# Antibody Fv designs against an MqsA family antitoxin

The starting design is an antibody Fv directed at a type II toxin-antitoxin system MqsA family antitoxin from Oceanispirochaeta crateris. All structures and binding effects here come from computation, not experiment.

Target, possibly one domain of the protein: MQGVIMLKDQCPICGGDLIRETRKFTSNYKDQEYSYDQIGDWCDECDESFFGPEDLKVSKKERTDKKREIDHLLRTEEIKQFRSKMKLSQKDASILFGGGPMAFSKYERGEQSQSRSTDILMKLLLNNTISLDDIKKVDCV

Starting design: VH: EVKLEESGGGLVQPGGSMKLSCVASRFFLYQMTFNWVRQSPEKGLEWVAQIKKNLDDLATHYAESVKGRFTISRDDSKSSVYLQMNNLRAEDTGIYYCTGKSYFNWGQGTLVTVSA VL: DIVMTQAAPSVPVTPGESVSISCRSSKSLLDSDGKNRLYWFLQRPGQSPQLLIYRGSKRRSGVPDRFSGSGSGTAFTLRISRVEAEDVGVYYCMQLLEKPYTFGAGTKLELK

Structure prediction before any mutation:
Amino acid sequence: MQGVIMLKDQCPICGGDLIRETRKFTSNYKDQEYSYDQIGDWCDECDESFFGPEDLKVSKKERTDKKREIDHLLRTEEIKQFRSKMKLSQKDASILFGGGPMAFSKYERGEQSQSRSTDILMKLLLNNTISLDDIKKVDCV
Amino acid sequence: EVKLEESGGGLVQPGGSMKLSCVASRFFLYQMTFNWVRQSPEKGLEWVAQIKKNLDDLATHYAESVKGRFTISRDDSKSSVYLQMNNLRAEDTGIYYCTGKSYFNWGQGTLVTVSA
Amino acid sequence: DIVMTQAAPSVPVTPGESVSISCRSSKSLLDSDGKNRLYWFLQRPGQSPQLLIYRGSKRRSGVPDRFSGSGSGTAFTLRISRVEAEDVGVYYCMQLLEKPYTFGAGTKLELK
């Protein structure tokens, strides 16, 4: 049986009351802290917190963007602005940069971060160091 | 409340290895951060290691005295936390406790004796 | 590392008396959220430590109200009023502000 927790009103750590709401939560990534808004069950007595899979889906995009900040990668809104500036659909961008047909959809929903190489290419295109034509010339074989 | 139970202690020679286990019941371990704390007559209570949950990148932390020799790990499918102890020294002798992040829950402890 | 000092290694007490156990830290334990990260534990003979007081003054559910914690910053006190025989054991303070988390050496409460 999959371990789905049917959390009751009581904290499993201390027995205190659980409060269901959204609060700021701090996590770690590559030895750096980052914070985000997280819906969950909170215990004010012992300061423990509990999040189910659906709760984590709600915060996924924000958490991915915070990790992108730590990794020095373009965030969701910057990726969308890149695509708009280049006049590329998500499908066309995914074909152009690789990573599969759904790559840019995943990047813009925060389900997956772009590779560092994809990120560098987007940055070079954004600052006009290279053009889409330059990429197409290299890829023509 | 969560219940914690340590096992795996015993007698071992200096330089030897030993692996401790902590089993959690009454709650799924994947939602908890865990610590190992040891107790000896010479040094009293001493925090040893911590492993955070998956949401925290399974981050691990160690007391300086055990870095490079001890490895904390977890298997959430077995509701278990482990402490792999290598290159054991006499000063590692003590009772080892598994605790949660908030220290509300402690196991009963498992004795580790490092002696020639 | 934050050093936790319990100056008295033992305190003799007669049942019914009140006693105070002191703990000092080398650094303020007052966190940025206004909470003191100071914890008190009792270890009875043959048992594991058990939490009595968290965040300096908060009593864990089920702990008798004759136990109280006070203090802030670097100086903390655990007070036990009307001591009972079951209160015998070693009392430890612990800081949870920063790693490595550290404990005092303990204060043993002994019946006279």
């Amino acid at each position: 049986m999959q371990g789905v927790i049917m959390l009751k009103d009581q904290c499993p750590i201390c027995g205190g009351d659980l409060i269901r709401e959204t609060r700021k939560f701090t996590s770690n990534y590559k030895d750096q802290e980052y914070s985000y808004d997280q819906i969950g069950d909170w215990c004010d007595e012992c300061d423990e917190s509990f999040f189910g899979p659906e709760d984590l889906k709600v915060s996924k995009k924000e958490r991915t963007d915070k990790k992108r900040e730590i990794d020095h990668l373009l965030r969701t809104e910057e990726i969308k602005q890149f695509r708009s500036k280049m006049k590329l659909s998500q499908k066309d961008a995914s074909i152009l940069f690789g990573g599969g047909p759904m790559a840019f959809s995943k990047y813009e929903r925060g389900e997956q971060s772009q590779s560092r190489s994809t990120d560098i290419l987007m940055k070079l295109l954004l600052n006009n160091t290279i053009s889409l034509d330059d990429i197409k010339k290299v890829d023509c074989v | 409340e969560v219940k914690l139970e340590e096992s795996g202690g015993g007698l071992v020679q200096p330089g030897g290895s030993m692996k401790l286990s902590c089993v959690a019941s009454r709650f799924f371990l994947y939602q908890m951060t865990f610590n190992w704390v040891r107790q000896s007559p010479e040094k009293g209570l001493e925090w040893v290691a911590q492993i955070k949950k998956n949401l925290d990148d399974l981050a691990t932390h160690y007391a300086e005295s055990v870095k490079g020799r001890f490895t904390i790990s977890r298997d959430d499918s077995k509701s278990s936390v482990y402490l792999q102890m290598n290159n054991l020294r006499a000063e590692d002798t003590g009772i080892y406790y598994c605790t949660g992040k908030s220290y509300f829950n402690w196991g009963q402890g498992t004795l580790v004796t490092v002696s020639a | 590392d934050i050093v936790m000092t319990q100056a008295a290694p033992s305190v003799p007490v007669t049942p019914g008396e009140s006693v105070s156990i002191s703990c000092r830290s080398s650094k303020s334990l007052l966190d940025s959220d206004g909470k003191n990260r100071l914890y008190w534990f009792l270890q009875r003979p043959g048992q594991s430590p058990q939490l009595l007081i968290y965040r300096g003054s908060k009593r864990r559910s089920g702990v008798p109200d004759r136990f109280s914690g006070s203090g802030s910053g670097t100086a903390f006190t655990l007070r036990i009023s009307r001591v009972e025989a079951e209160d015998v054991g070693v009392y430890y303070c612990m800081q949870l502000l920063e790693k490595p988390y550290t404990f005092g050496a303990g204060t043993k409460l002994e019946l006279k």

Numbering is sequential along each chain, and binder residues carry a VH or VL label.

VH Phe27, Met32 and Phe104 lie against a largely nonpolar patch comprising target Pro12, Ile13, Cys14, Cys46 and Phe50. VH Leu55 in CDR-H2 meets target Phe25, Phe51, Leu56 and Arg63. The light chain faces an acidic stretch, where VL Lys35, Arg37 and Arg55 form salt bridges with target Asp47. Each design modifies the incumbent, the best design so far, and is compared with it.

## Design 1: VH Phe28 to Tyr, VH Phe104 to Leu, VL Ser61 to Ala

VH Phe28 in CDR-H1 rests on target Gly3, and VH Phe104 in CDR-H3 covers target Ile13, Cys14 and Cys46. VL Ser61 grazes target Glu45. Predicted affinity falls sharply. The variant has no reliable placement, so contacts cannot explain the loss.

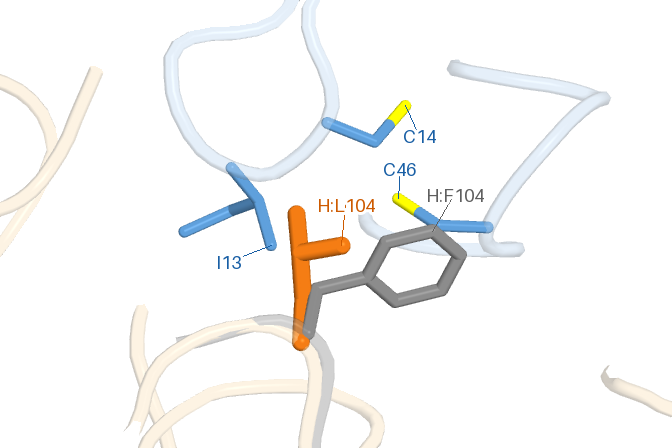
VH Phe104 to Leu, overlaid on the earlier pose by target Ile13, Cys14 and Cys46, with the old side chain gray, the new one orange and the target blue. Only one of the repeated predictions is pictured each time, with dashes for its possible hydrogen bonds; some don't hold up in repeat predictions, and the text doesn't count them.

## Design 2: VH Phe28 to Leu, VH Asp57 to Asn, VH Asn105 to Phe

VH Phe28 contacts target Gly3, VH Asp57 skims target Asn28 through Lys30, and VH Asn105 hydrogen-bonds to the target Ile13 backbone. This design comes out behind in the prediction. VH Asn57 bonds to target Tyr34 and Lys67, but VH Phe105 offers Ile13 only nonpolar contact, and VH Val2 and Phe27 let go of target Pro12. Losing backbone bonds along that loop may outweigh the gains.

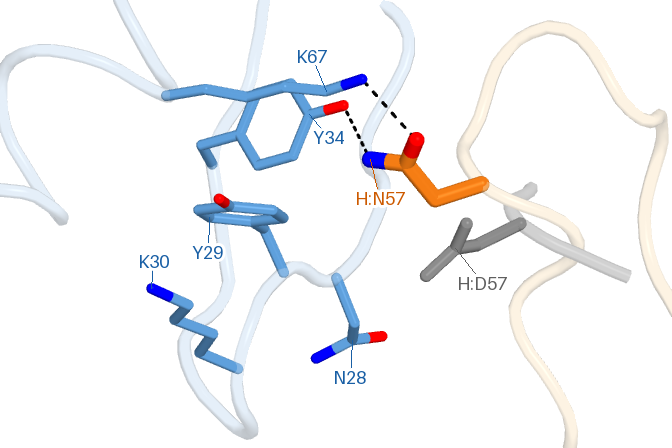
VH Asp57 to Asn with target Asn28, Tyr29, Lys30, Tyr34 and Lys67.

## Design 3: VH Tyr30 to Phe, VH Gln31 to Asn, VL Lys99 to Leu

Of these residues, only VH Gln31 in CDR-H1 engages the target, at Phe50. Predicted affinity is essentially unchanged. VH Phe30 and the shorter Asn31 only brush the area around target Phe51, suggesting some tolerance here.

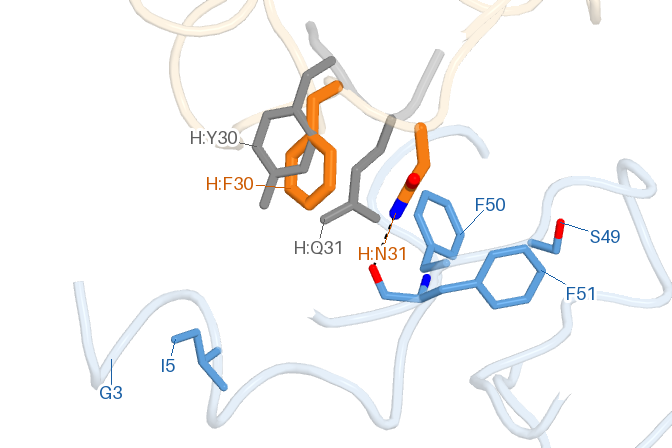
VH Gln31 to Asn and Tyr30 to Phe near target Ser49, Phe50 and Phe51.

## Design 4: VH Gln31 to Arg, VH Ser102 to Arg, VH Phe104 to Tyr

VH Gln31 leans on target Phe50, while VH Ser102 lightly meets target Ile13, Cys46 and Glu48 beside VH Phe104. The modelled interaction gets much weaker. No dependable pose emerges; the bulky arginines might crowd the interface, but that is conjecture.

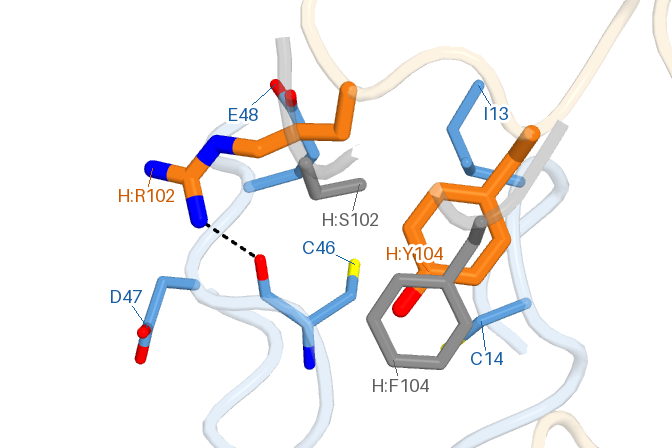
VH Phe104 to Tyr and Ser102 to Arg with target Ile13, Cys14, Cys46, Asp47 and Glu48.

## Design 5: VH Met32 to Leu, VH Phe104 to His

Both original residues touch target Ile13, and VH Phe104 also covers the cysteines. The prediction is about level with the incumbent. VH Leu32 keeps Ile13 and VH His104 keeps target Cys14 and Cys46, so another flat ring seems adequate there.

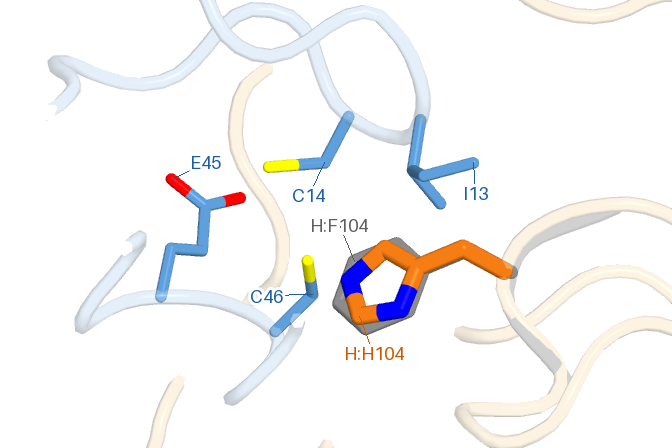
VH Phe104 to His beside target Ile13, Cys14 and Cys46.

## Design 6: VH Gln31 to Val, VH Leu55 to Asn, VL Ser61 to Lys

VH Gln31 meets target Phe50, VH Leu55 sits among target Phe25, Phe51, Leu56 and Arg63, and VL Ser61 is peripheral. Predicted affinity holds roughly steady. The Fv moves: VH Val31 disengages and VH Asn55 loses the phenylalanines. VH Tyr30 settles against target Phe50, Phe51 and Gly52, perhaps compensating.

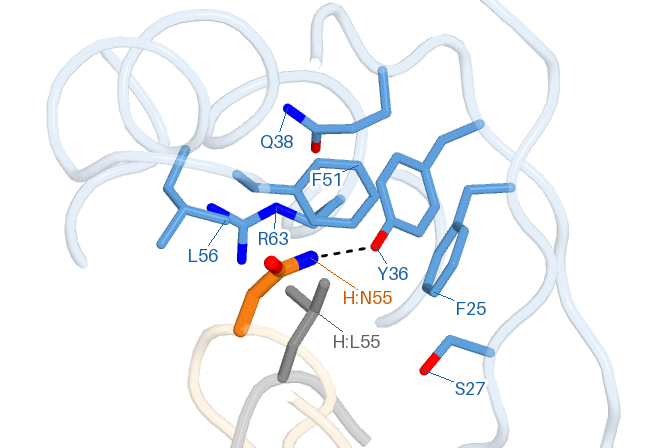
VH Leu55 to Asn near target Phe25, Phe51, Leu56 and Arg63.

## Design 7: VH Lys53 to Val, VH Asp57 to Phe

In CDR-H2, VH Lys53 grazes target Phe25 and Ser49, and VH Asp57 lies loosely along target Asn28 through Lys30. The modelled interaction weakens. Neither replacement finds a substantial partner, and VH Gln31 and Leu55 lose their phenylalanine contacts, a plausible cost. The starting design remains the incumbent.

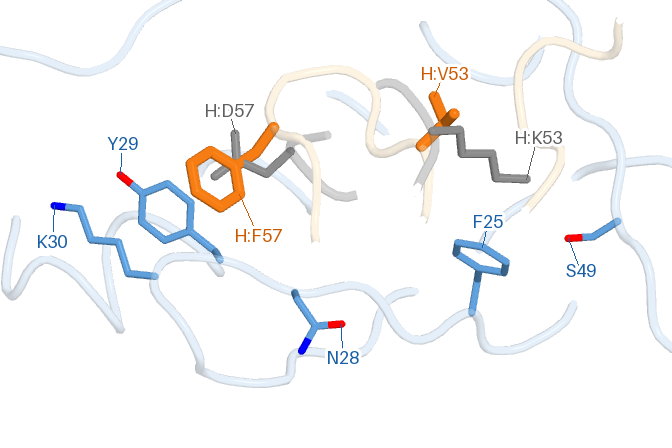
VH Asp57 to Phe and Lys53 to Val with target Phe25, Asn28, Tyr29, Lys30 and Ser49.

## Design 8: VH Phe28 to Pro, VH Met32 to Leu, VH Phe104 to His

VH Phe28 touches target Gly3; the other mutations repeat design 5 around target Ile13. Predicted affinity rises, and this becomes the incumbent. VH Pro28 makes no lasting contact, but VH Leu32 now also reaches target Phe50, and VH His104 retains Ile13 and both cysteines. Proline is the only difference from design 5, so it earns the credit in this background, possibly by reshaping CDR-H1.

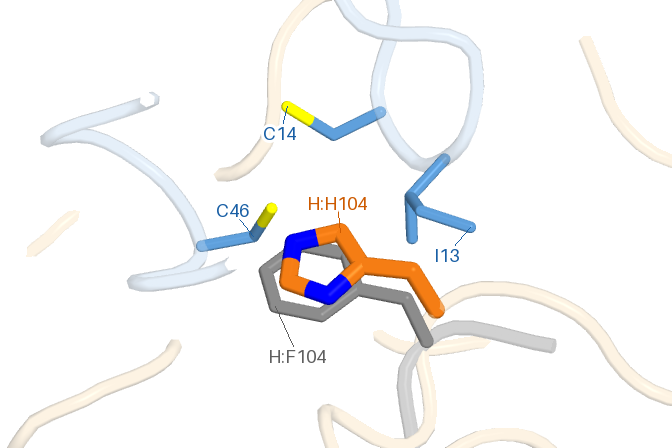
VH Phe104 to His with target Ile13, Cys14 and Cys46.

## Design 9: VH Phe27 to Leu, VH Lys101 to Asp, VL Arg55 to Lys

VH Phe27 spans target Pro12 and Phe50, and VH Lys101 hovers by target Asp47 and Glu48. VL Arg55 in CDR-L2 holds Asp47 and the target Asp44 backbone. The variant trails in the prediction. VL Lys55 preserves the salt bridge, but VH Leu27 loses Phe50 and VH Asp101 brings negative charge toward Glu48. Either could hurt.

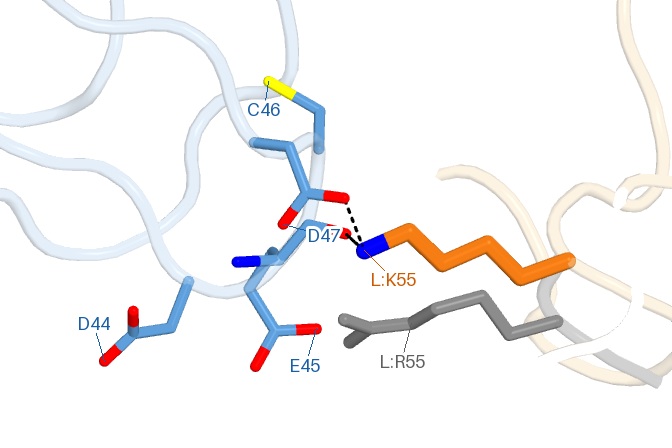
VL Arg55 to Lys beside target Asp44 through Asp47.

## Design 10: VH Asp56 to Arg, VH Ser102 to Thr, VL Lys35 to Arg

VH Asp56 skims target Thr26 through Asn28, VH Ser102 contacts target Glu48, and VL Lys35 now only grazes target Asp47. Predicted affinity drops. VH Thr102 keeps its contact and VL Arg35 gains a salt bridge to Asp47, but VH Arg56 approaches target Lys60, where like charges probably repel.

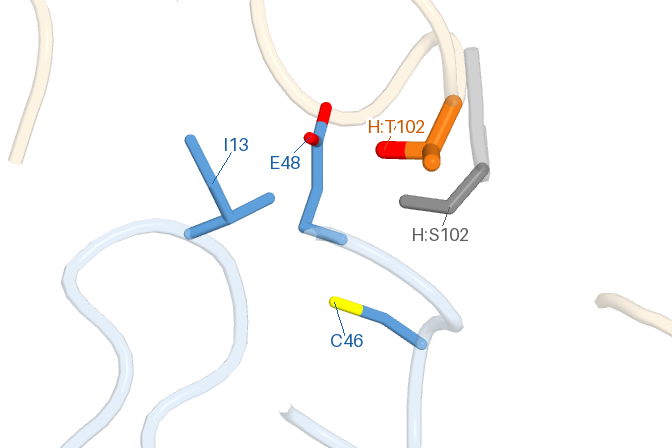
VH Ser102 to Thr near target Ile13, Cys46 and Glu48.

## Design 11: VH Lys52 to Asp, VH Leu55 to Ser, VH Ser102 to Arg

VH Lys52 brushes target Asn28, VH Leu55 occupies the site around target Phe51, and VH Ser102 meets target Glu48. The modelled interaction gets weaker. The Fv repositions, and VH Arg102 pairs with target Asp47. Little VH Ser55 abandons the leucine's partners, a loss the new salt bridge may not repay.

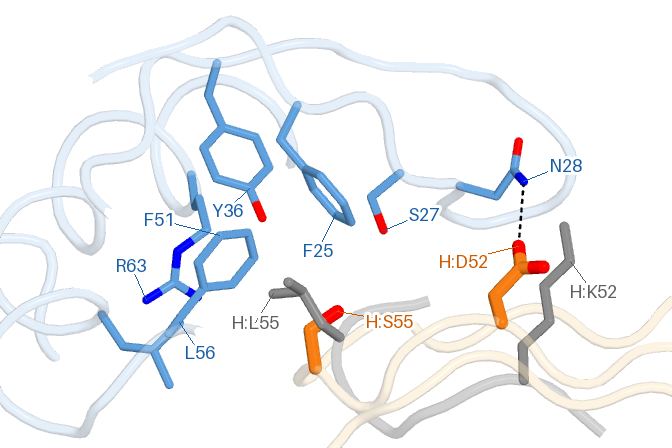
VH Leu55 to Ser and Lys52 to Asp with target Phe25, Asn28, Phe51, Leu56 and Arg63.

## Design 12: VH Lys53 to Ser, VH Asn54 to Glu

VH Lys53 has slight contact with target Phe25 and Ser49; VH Asn54 has nothing persistent. The pair comes out ahead in the prediction and is carried forward. Neither new residue engages the target, though VH Asp56 and Lys101 gain bonds to the backbones of target Asn28 and Asp47, respectively. Other contacts lapse, so any benefit is probably indirect, perhaps through loop shape or charge.

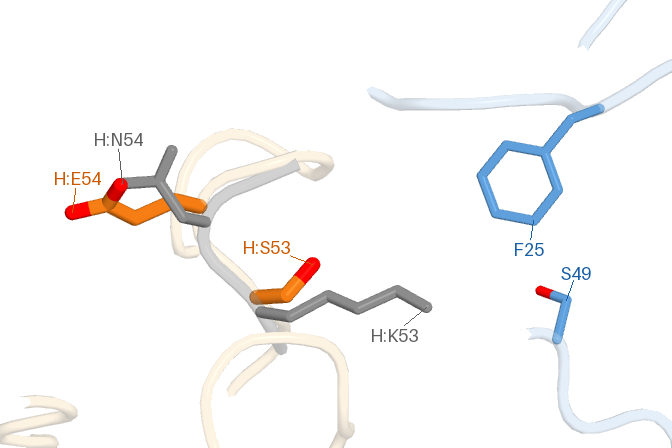
VH Lys53 to Ser and Asn54 to Glu with target Phe25 and Ser49.

## Design 13: VH Phe34 to Met, VH His104 to Phe, VL Lys58 to Asn

VH His104 covers target Ile13, Cys14 and Cys46, while VH Phe34 and VL Lys58 stay off the target. The modelled interaction strengthens, making this the incumbent. The restored VH Phe104 holds the cysteines, and the other replacements remain unengaged. Contacts do not explain the gain, and no mutation is isolated.

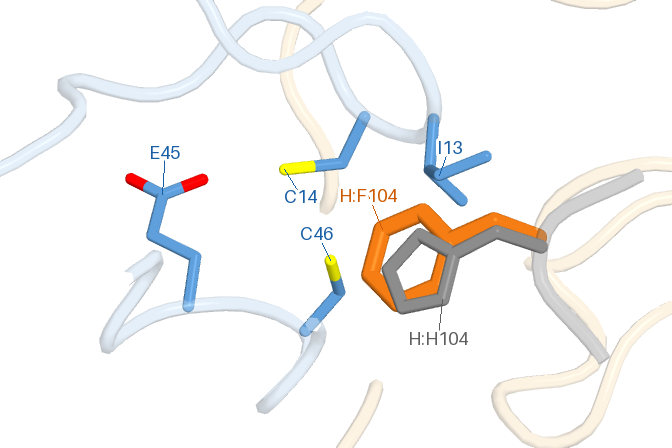
VH His104 to Phe beside target Ile13, Cys14 and Cys46.

## Design 14: VH Pro28 to Ser, VH Phe104 to Tyr

VH Pro28 is clear of the target, and VH Phe104 lies over its cysteines. Predicted affinity hardly moves. VH Tyr104 keeps those contacts and hydrogen-bonds to target Glu45, while VH Phe27 loses target Met6. Tyrosine evidently can fit, so it alone is unlikely to explain design 4.

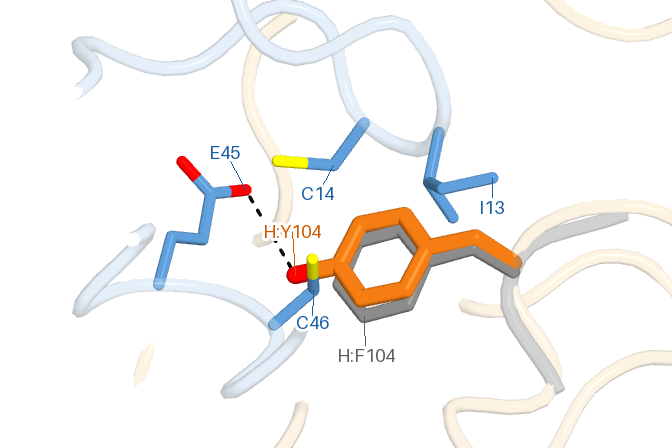
VH Phe104 to Tyr with target Cys14, Glu45 and Cys46.

## Design 15: VH Arg26 to Lys, VL Arg55 to Met

VH Arg26 grazes target Met6. VL Arg55 pairs with target Asp47 and bonds to the target Asp44 and Glu45 backbones. Predicted affinity falls. VH Lys26 disengages, and uncharged VL Met55 replaces none of those bonds. That is the likelier cost, even with VL Lys35 picking up Asp47.

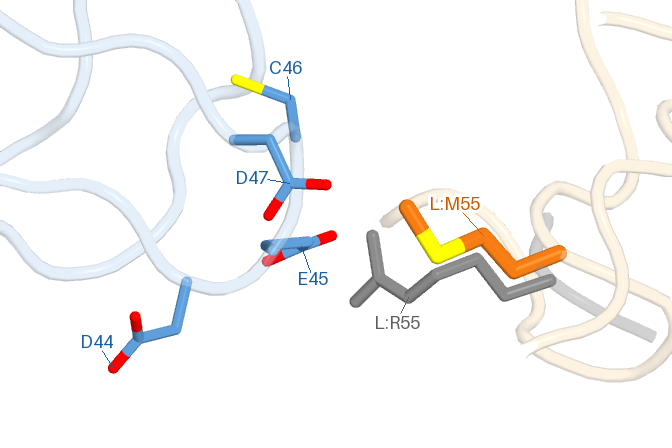
VL Arg55 to Met beside target Asp44 through Asp47.

## Design 16: VH Arg26 to Val, VH Leu55 to Thr, VL Arg55 to His

VH Arg26 lies near target Met6, VH Leu55 meets the site around target Phe51, and VL Arg55 grips the acidic stretch. This design lands far behind in the prediction. VH Val26 disengages, VH Thr55 keeps only target Leu56, and VL His55 merely hydrogen-bonds to target Asp47. Eroding separate anchors together may explain the size of the drop.

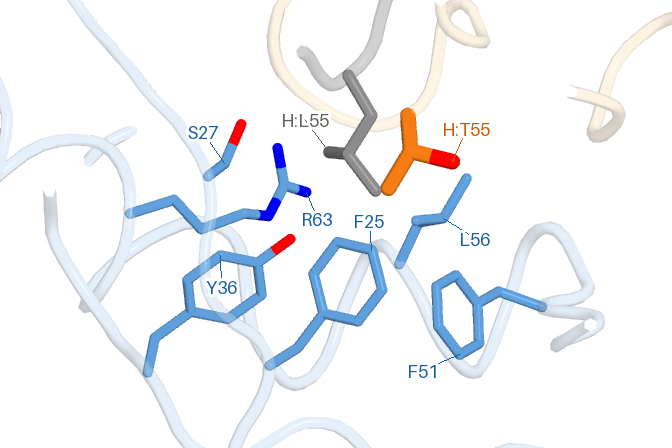
VH Leu55 to Thr near target Phe25, Phe51, Leu56 and Arg63.

## Design 17: VH Phe27 to Trp, VH Pro28 to Val, VL Tyr54 to Lys

VH Phe27 nestles among target Met6, Pro12 and Phe50, next to the unengaged VH Pro28. Framework VL Tyr54 rests on target Glu45. The modelled interaction becomes far weaker. VH Trp27, perhaps too large, leaves the patch, although VH Val28 reaches Pro12. VL Lys54 pairs with Glu45 but appears to displace VL Arg55 from its backbone bonds.

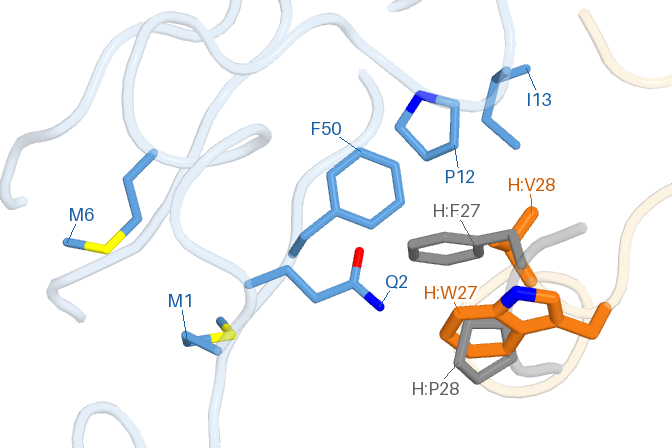
VH Phe27 to Trp and Pro28 to Val with target Met6, Pro12, Ile13 and Phe50.

## The resulting Fv

Design 13 is the best overall, far ahead of the start in the prediction, with a moderately confident interface. It carries VH Pro28, Leu32, Met34, Ser53 and Glu54, plus VL Asn58.

Final design: VH: EVKLEESGGGLVQPGGSMKLSCVASRFPLYQLTMNWVRQSPEKGLEWVAQIKSELDDLATHYAESVKGRFTISRDDSKSSVYLQMNNLRAEDTGIYYCTGKSYFNWGQGTLVTVSA VL: DIVMTQAAPSVPVTPGESVSISCRSSKSLLDSDGKNRLYWFLQRPGQSPQLLIYRGSNRRSGVPDRFSGSGSGTAFTLRISRVEAEDVGVYYCMQLLEKPYTFGAGTKLELK

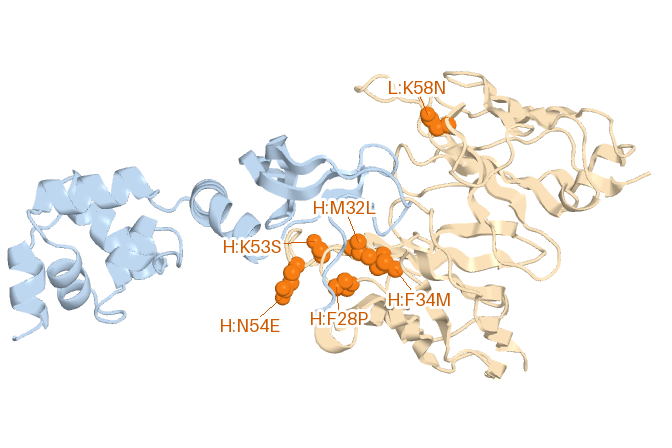
The final complex, with the target pale blue, the binder pale orange and side chains that differ from the start as orange spheres.

## What this target wants

The predictions favor nonpolar cover for the target's Pro12 loop and Phe50: phenylalanine at VH 27, leucine or methionine at VH 32, and a flat ring at VH 104 over target Cys14 and Cys46. Leucine suits VH 55 against target Phe25, Phe51, Leu56 and Arg63, although asparagine is tolerated in a different pose. The acidic stretch is best served by VL Arg37 and Arg55, with VL Tyr54 alongside, while VH Asp56 and Asp57 bond to target Asn28 and Lys30.

The predictions also favor proline at VH 28 and the VH Ser53 and Glu54 pair, none of which contacts the target steadily. They argue against positive charge at VH 56, negative charge at VH 101, resizing VH Phe27, serine or threonine at VH 55, and replacing VL Arg55. Those cautions are inferred from combined mutations, which also show that a new salt bridge is no guarantee of higher predicted affinity.